Designing a minibinder against an Actinomycetes NlpC/P60 protein

The chemical problem at this site was how to grip a surface of loops and short strand segments rich in glycine, proline and polar side chains. Such surfaces offer little deep hydrophobic burial, and their polar groups must give up water to meet a partner. The target was an NlpC/P60 domain-containing protein from Actinomycetes, possibly one domain of it, and the binder had 64 residues and three helices. All structures and binding outcomes here were computed rather than measured.

Target sequence: MFAVASLLALVGQVSGTPYISGGDSPAGTDCSGLASWVSNAATNRPVFGDRFNTGNQESALLARGFKYGTQPGALVIGWNSGHTAVTLPDGTAVSSGEGGGVKIGGGGAYQPQFTKHMYLPVEEIAPAPPAPGTPPPPPAPGTPPPPAPVAFVPPPPGQLPPVAPPPGVPV

Starting binder: SSADISFEEFKKYLKDAVEYLKNNPDDREFIIEQALKTEALADNPEYKEEFIKQLKKNGLLKED

A model of the two together, with the target as the first chain:
């Protein structure tokens, strides 16, 4: 339950990110970049970085602990060679490239033209953002927000993604 | 950025998607159920009709 709230908070934070083919940062991402972000967060990995594309997504998701197929109430990612999209455990669809950048909405993981599906059972979803080893506040205000995974709070900004060149992204 | 596909591209992907469903009996009933509920098909009856047609042609949807 708590883990699903953390994923919902992430997707809310990144909603509106512009569509940029091969992107992997708040400046822009694409369909598989979004799926990579969600799957990284769900498996206790830094949200940005180590992204995949639809061409290597199967092996990347296996490495992140996803299983072939679907399961009701799971985090499900569906795709074909041209597009990928996410359905969260509560049924919320998330995508990038379905009428713009990242949005809550769209066709989700079960679009009929998708040829692959993988899932992560809800009980295996990482419950919270990284533990407090948060960077010290700069000349700052009082308290940085503690890791508060229940609210509509994004992952801590200390996860700056490297801007890696995309590996021949099929989009 | 093109999640929206032409009807002809949809039919091409759908051919592969139906083959996938034929080869994955454990999940196919649930996947078909979820696909029929998608906003994309609700908003595009021509695509929905084609999906149902291909499912029936391939024995993946009970008659009726």
């Amino acid at each position: 339950m708590f883990a699903v709230a953390s994923l919902l908070a992430l997707v809310g934070q990144v909603s509106g990110t512009p569509y940029i083919s091969g992107g992997d940062s708040p400046a822009g991402t694409d369909c598989s970049g979004l799926a990579s972000w969600v799957s990284n967060a769900a498996t206790n990995r830094p949200v940005f970085g180590d992204r995949f594309n639809t061409g290597n997504q199967e092996s990347a998701l296996l490495a992140r602990g996803f299983k072939y197929g679907t399961q009701p109430g799971a985090l499900v990612i569906g795709w074909n060679s041209g597009h990928t999209a996410v359905t969260l455990p509560d049924g919320t669809a998330v995508s990038s490239g379905e009428g713009g950048g990242v949005k809550i909405g769209g066709g989700g993981a079960y679009q009929p033209q998708f040829t692959k599906h993988m899932y992560l059972p809800v009980e295996e979803i990482a419950p919270a953002p990284p533990a407090p080893g948060t960077p010290p506040p700069p000349p700052a205000p009082g308290t940085p927000p503690p890791p508060a995974p229940v609210a509509f709070v994004p992952p801590p900004p200390g996860q700056l993604p490297p801007v890696a060149p995309p590996p021949g992204v099929p989009v | 950025s093109s999640a929206d596909i032409s009807f002809e591209e949809f039919k091409k992907y759908l051919k592969d998607a139906v083959e996938y469903l034929k080869n994955n009996p454990d999940d196919r009933e649930f996947i078909i159920e979820q696909a029929l509920k998608t906003e994309a098909l609700a908003d595009n009856p021509e695509y929905k009709e084609e999906f149902i047609k291909q499912l029936k042609k391939n024995g993946l949807l009970k008659e009726d």

Each trial was built on, and compared with, the current lead, initially the starting binder. Edits always refer to the binder.

For this binder, p.Phe30Lys was predicted to hinder binding severely. In helix 2, the phenylalanine had rested against target Thr70, Pro72 and Tyr110. Lysine only grazed Thr70, and the pose shifted. A flexible, charged chain was probably a poor substitute for a ring on this patch.

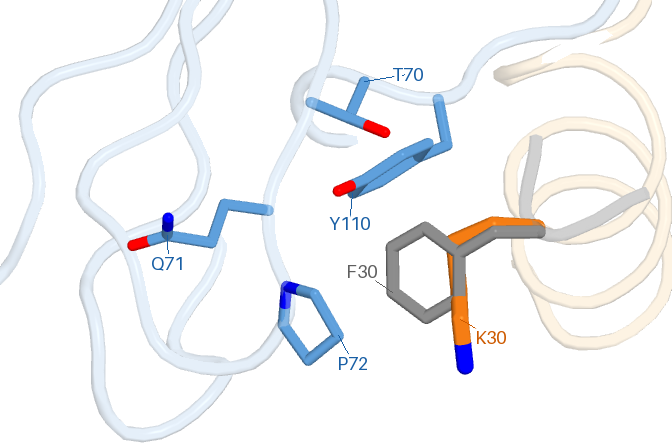
Close-up of p.Phe30Lys with target Thr70, Pro72 and Tyr110, showing the old side chain in gray, the new one in orange and target residues in blue. In every panel, a dashed line is a polar contact in that particular model; the text counts only contacts that most of the models share.

The next trial, p.Leu41Phe, was flagged as a possible affinity gain. The loop leucine had touched target Pro112, whereas phenylalanine also reached Gln113, plausibly through its broader face. Binder Thr38 gained a hydrogen bond to the target Gly107 backbone. This became the current lead.

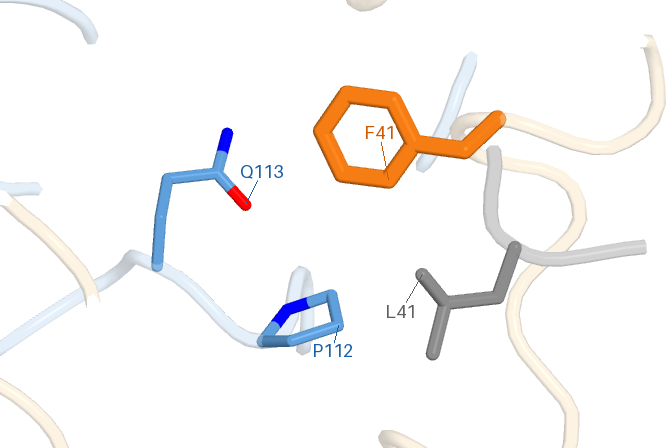
The p.Leu41Phe edit by target Pro112 and Gln113, with the old binder overlaid on the new pose.

The edit p.Phe10Tyr was expected to leave the complex about as strong as before. Both rings lay against target Pro112 and Gln113 from helix 1, and the added hydroxyl found no partner on the target. The edit was not kept.

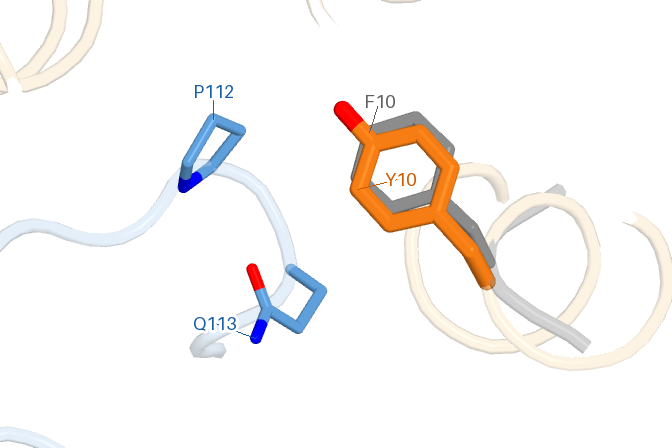
The p.Phe10Tyr edit beside target Pro112 and Gln113.

For this binder, p.Ala35Ser was modelled as binding-neutral. Serine preserved this helix 2 position's contact with target Pro112 and added a hydrogen bond to the Tyr110 backbone. That bond may only have repaid the cost of stripping water from the hydroxyl. Alanine stayed.

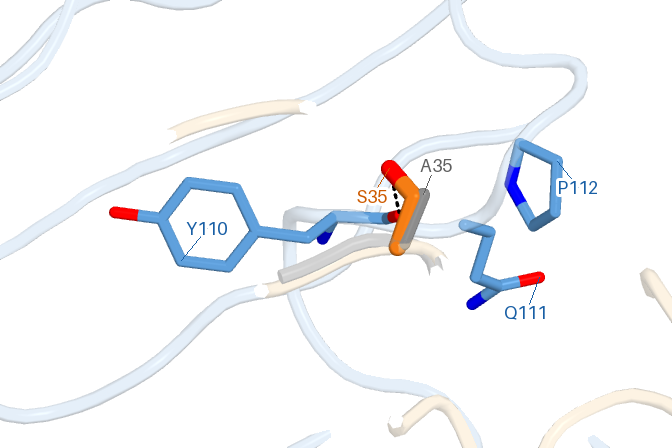
The p.Ala35Ser edit with target Tyr110, Gln111 and Pro112.

Flag on p.Asp16Ser: a possible large affinity loss. The helix 1 aspartate had only brushed target Thr115, yet the variant could not be docked reliably. So faint a contact did not explain the result.

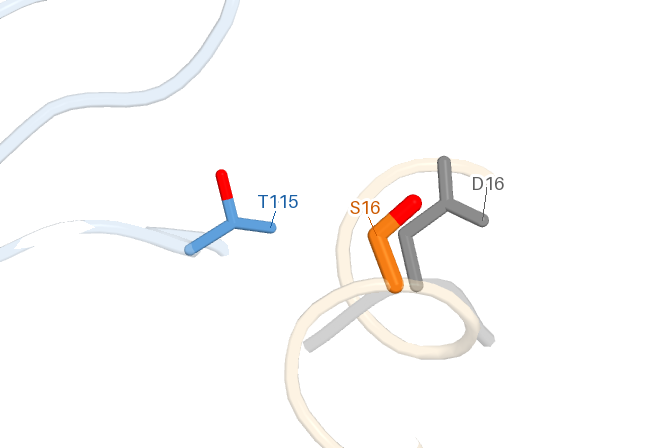
The p.Asp16Ser variant overlaid on the earlier pose, near target Thr115.

The edit p.Phe30Ile was expected to weaken the complex greatly. No dependable pose remained to replace the ring's packing on target Thr70, Pro72 and Tyr110. Since isoleucine is also hydrophobic, this and the lysine result suggested a need for phenylalanine's broad, flat shape.

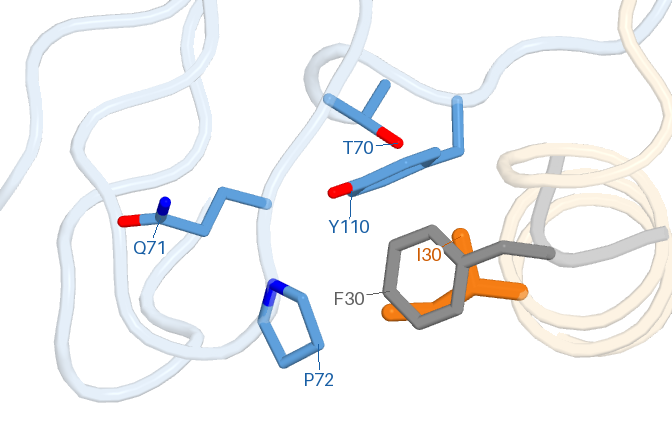
The p.Phe30Ile edit with target Thr70, Pro72 and Tyr110.

For this binder, p.Ser1Tyr was predicted to hinder binding. The terminal serine had touched target Glu98 and formed a backbone-to-backbone hydrogen bond with Gly97. Tyrosine lost both and merely skimmed target His83, perhaps being too bulky for the same spot.

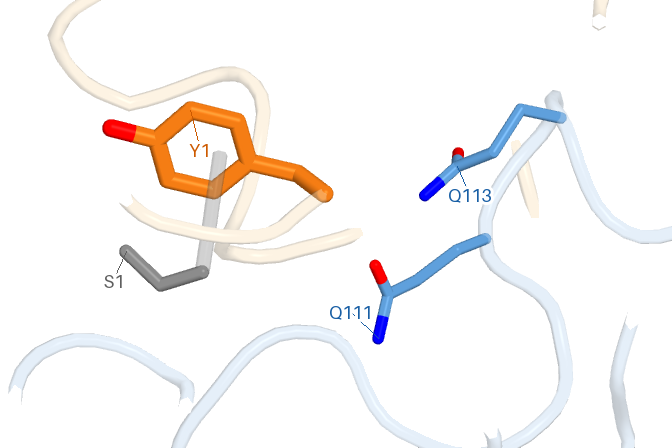
The p.Ser1Tyr edit with target Gln111 and Gln113, with the old binder overlaid on the new pose.

A possible affinity gain was flagged for p.Ala3Gln. Neither residue held a steady target contact from the N-terminal loop, although binder Asp27 gained a hydrogen bond to target Thr70. The contacts offered no direct explanation. The variant became the current lead.

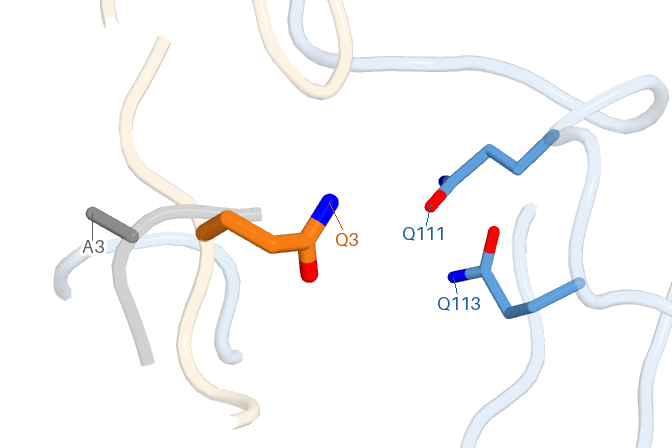
The p.Ala3Gln edit with target Gln111 and Gln113.

Note: p.Ala40Met was expected to weaken the complex. The loop alanine had sat against target Gln111. Methionine touched Pro112 instead, and binder Phe41 lost contact with target Gln113, suggesting that the longer chain disturbed its neighbor.

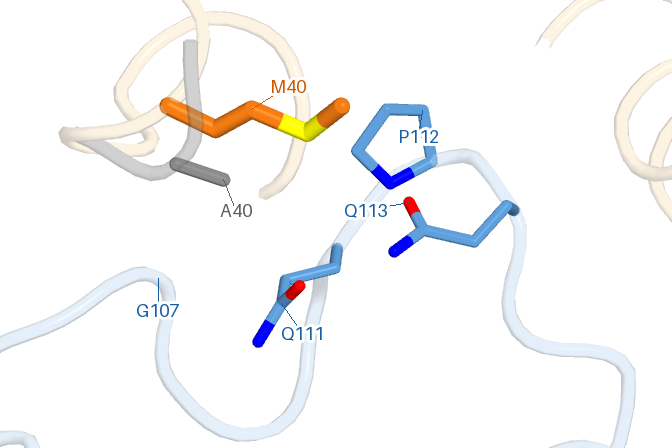
The p.Ala40Met edit with target Gln111, Pro112 and Gln113.

Together, p.Ala35Ser and p.Ala42Lys were predicted to be binding-neutral. Serine again bonded to the target Tyr110 backbone while touching Pro112. Binder loop position 42 had no lasting target contact with either side chain. Neither edit was carried forward.

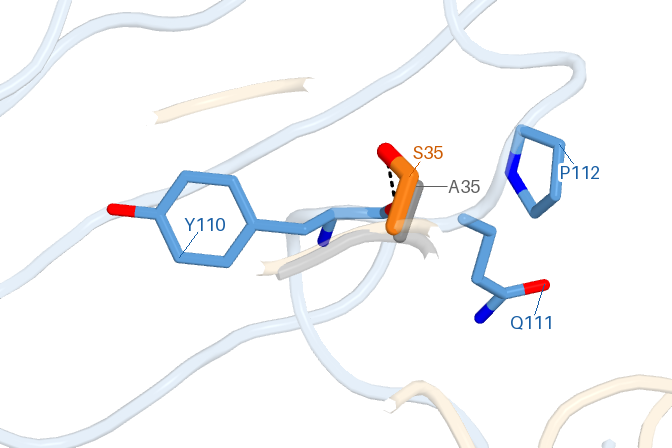
The p.Ala35Ser edit near target Tyr110, Gln111 and Pro112.

Flag on p.Ala35Gln: a possible steep drop in affinity. Alanine had fitted against target Pro112, but glutamine left the model without a credible pose. With serine tolerated, size seemed a likelier obstacle than polarity.

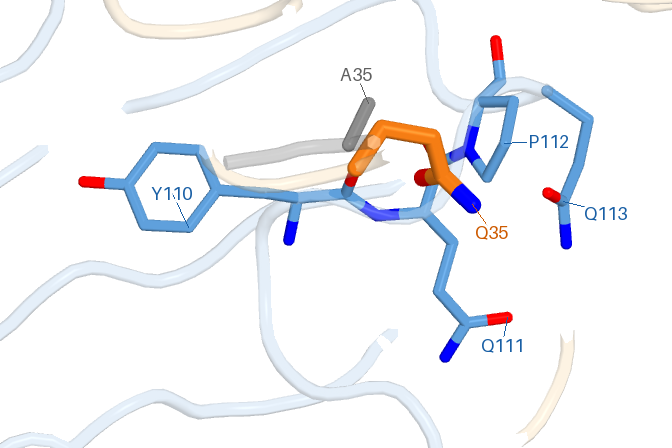
The p.Ala35Gln variant overlaid on the earlier pose, by target Tyr110 through Gln113.

The pair p.Ser1Val and p.Gln34Ser was expected to weaken the complex sharply. Binder Ser1 had lightly touched target Glu98, and binder Gln34 had packed from helix 2 onto target Tyr110. The variant's placement was uncertain. Shortening the glutamine may have removed useful packing, but the two effects could not be separated.

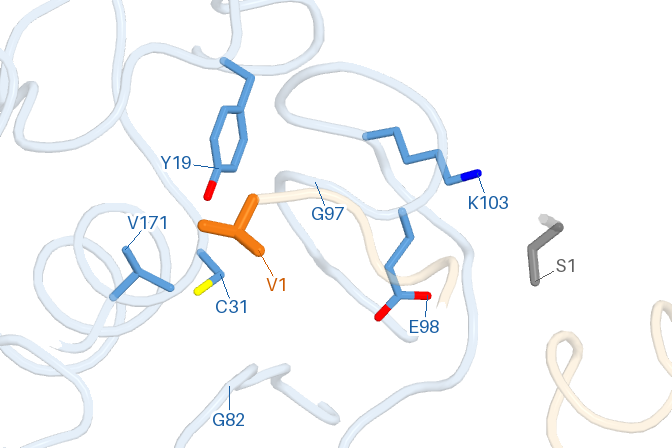
The p.Ser1Val edit overlaid on the earlier pose, near target Gly97, Glu98 and Lys103.

For this binder, p.Ala17Tyr was predicted to hinder binding badly. The helix 1 alanine had touched target Gln113, while tyrosine met Pro112, Phe114 and Thr115 in a shifted pose. Binder Phe10 lost target Gln113, and binder Tyr13 lost target Asn80. The large ring probably displaced the helix.

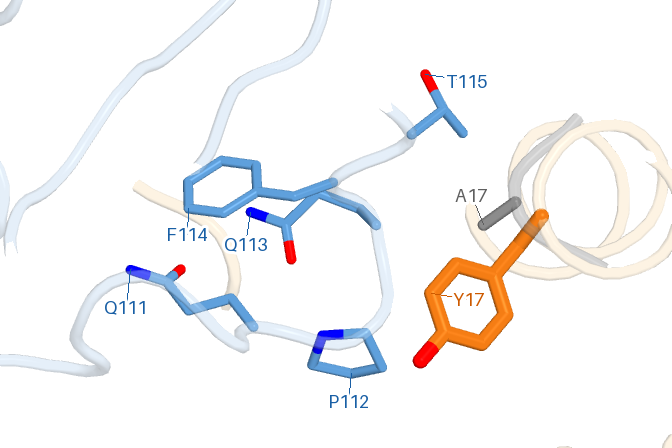
The p.Ala17Tyr edit with target Gln111 through Thr115.

The combination of p.Asp27Ser and p.Phe51Trp was flagged as a possible affinity gain. In helix 2, aspartate had touched target Gly69 and hydrogen-bonded to Thr70, whereas serine only brushed them. In helix 3, tryptophan kept phenylalanine's contact with target Pro112, offering a larger ring. Binder Ser1 gained hydrogen bonds to target Glu98 and Lys103. Neither edit could be credited alone, and both entered the current lead.

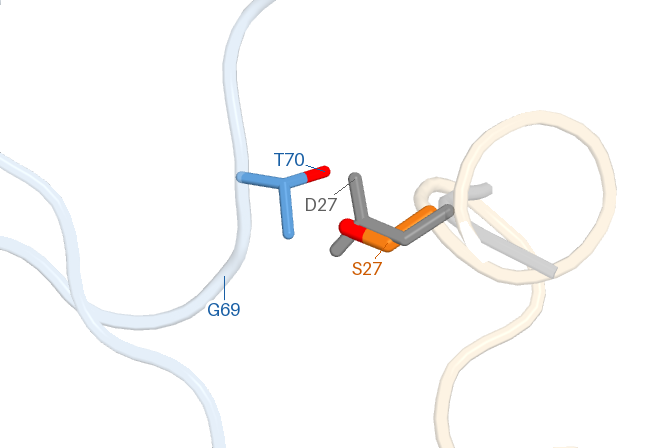
The p.Asp27Ser edit with target Gly69 and Thr70.

Note: p.Tyr20Phe with p.Ser27Arg was expected to weaken the complex greatly. The helix 1 tyrosine had lain along target Thr115, Lys116 and His117, hydrogen-bonding to the histidine's side chain and backbone. Binder Ser27 had scarcely met the target. No trustworthy pose emerged, and the missing hydroxyl, the bulky arginine or both could have been responsible.

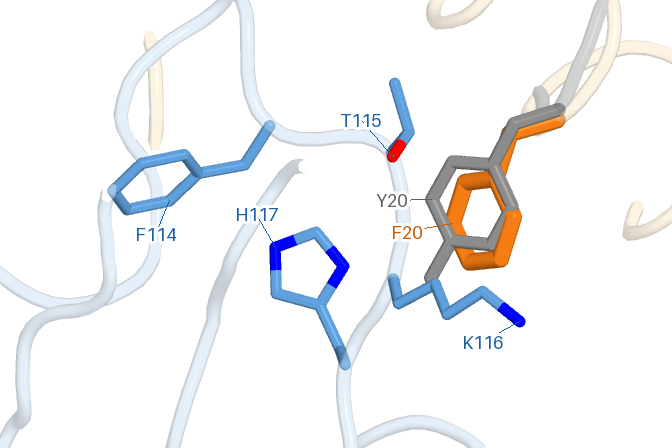
The p.Tyr20Phe edit overlaid on the earlier pose, by target Thr115, Lys116 and His117.

Tried on this newer lead, p.Ala40Met was predicted to hinder binding. Methionine again exchanged target Gln111 for Pro112, and this time binder Thr38 lost its bond to the target Gly107 backbone. Both trials suggested that the loop accommodated the longer side chain poorly.

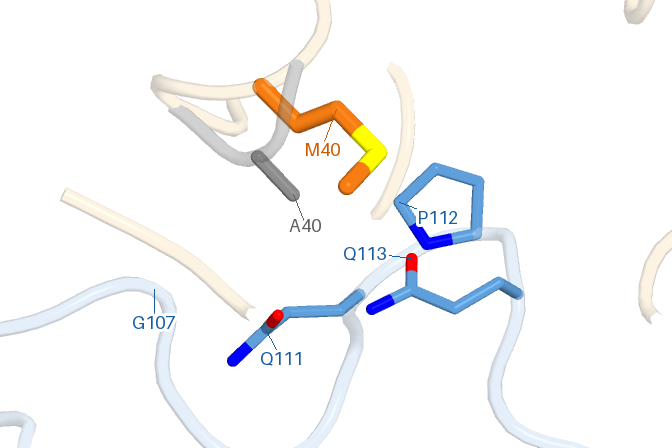
The p.Ala40Met edit with target Gly107, Gln111 and Pro112.

Flag on a repeat of p.Phe10Tyr: a possible large affinity loss. Phenylalanine had still packed on target Pro112 and Gln113, but tyrosine now gave no reliable pose. The old contacts did not explain the change from the earlier neutral result. Tolerance for the hydroxyl may have depended on the edits adopted since.

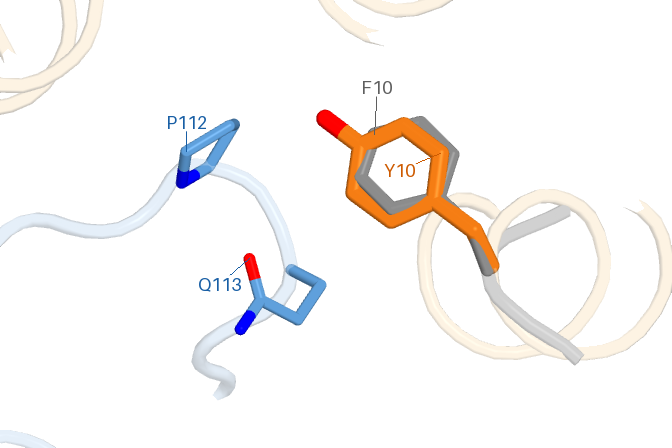
The p.Phe10Tyr variant overlaid on the earlier pose, beside target Pro112 and Gln113.

Together, p.Gln3Val and p.Asp16Glu were expected to weaken the complex markedly. By now, binder Gln3 had hydrogen bonds to target Asn80 and Gln113, a backbone bond to Gln111 and packing on His83. Valine touched only target Glu98, which binder Ser1 lost. Glutamate, like aspartate, just grazed target Thr115. Loss of the glutamine's network seemed the likelier cause, though it was not isolated.

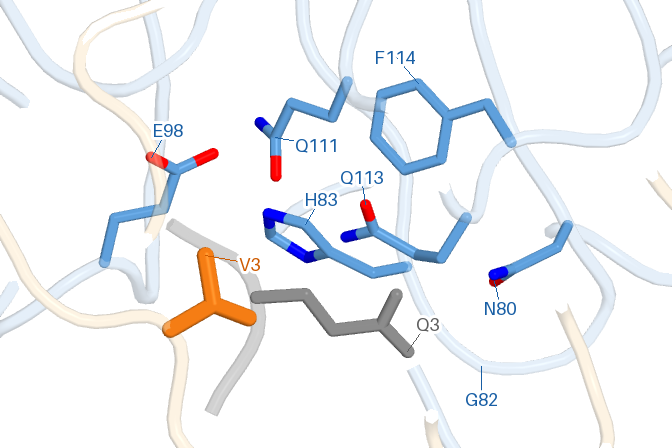
The p.Gln3Val edit with target Asn80, His83, Glu98, Gln111 and Gln113.

For this binder, p.Ser1Lys with p.Phe41His was predicted to hinder binding severely. Serine had hydrogen-bonded to target Glu98, Lys103 and Gly107, but lysine only rested on Gly99, and binder Ser2 and Gln3 lost backbone bonds to the target. Histidine kept phenylalanine's packing on target Gln113 and added a hydrogen bond. The contacts pointed toward the N-terminus without clearing either edit.

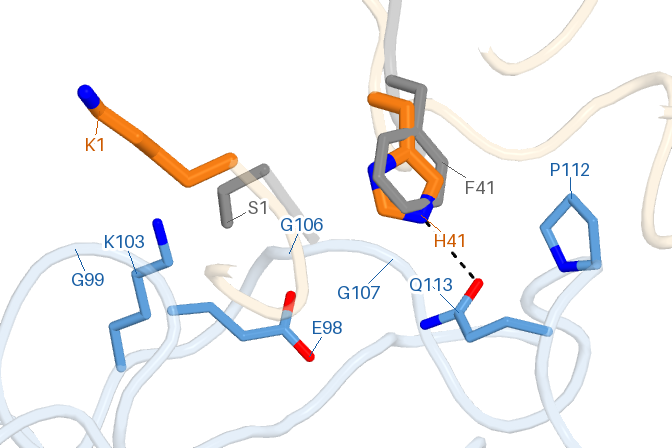
The p.Ser1Lys and p.Phe41His edits with target Glu98, Gly99, Lys103 and Gln113.

The best design overall carried p.Ala3Gln, p.Asp27Ser, p.Leu41Phe and p.Phe51Trp. It was predicted to bind far better than the starting binder, with a confidently modelled interface.

Final binder: SSQDISFEEFKKYLKDAVEYLKNNPDSREFIIEQALKTEAFADNPEYKEEWIKQLKKNGLLKED

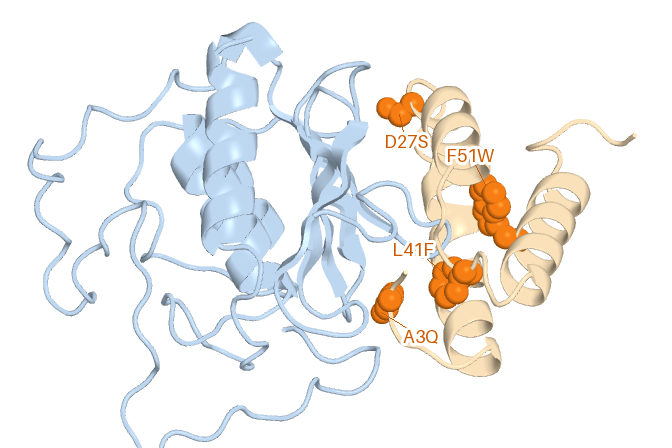
The whole final complex, with the target in pale blue, the binder in pale orange and side chains differing from the start as orange spheres.

The predictions favored aromatic rings over the target's prolines and their neighbors: binder Phe30 on target Thr70, Pro72 and Tyr110, and binder Phe10, Phe41 and Trp51 around target Pro112 and Gln113. Binder Tyr13 and Tyr20 combined packing with hydrogen bonds, near target Ser81 and His117 respectively, while binder Ile31 and Gln34 also covered target Tyr110. At the binder's N-terminus, the models favored polar residues, with small Ser1 bonding to target Glu98 and Lys103, and Gln3 to target Asn80 and Gln113. Several of these preferences rested on paired edits or on contacts alone.

The predictions also favored keeping binder positions 17, 35 and 40 small and retaining Asp16 despite its faint contact. They argued against replacing the ring at binder position 30, enlarging position 1 or adding a hydroxyl at position 10 in the final design. An added hydrogen bond alone did not ensure better predicted binding.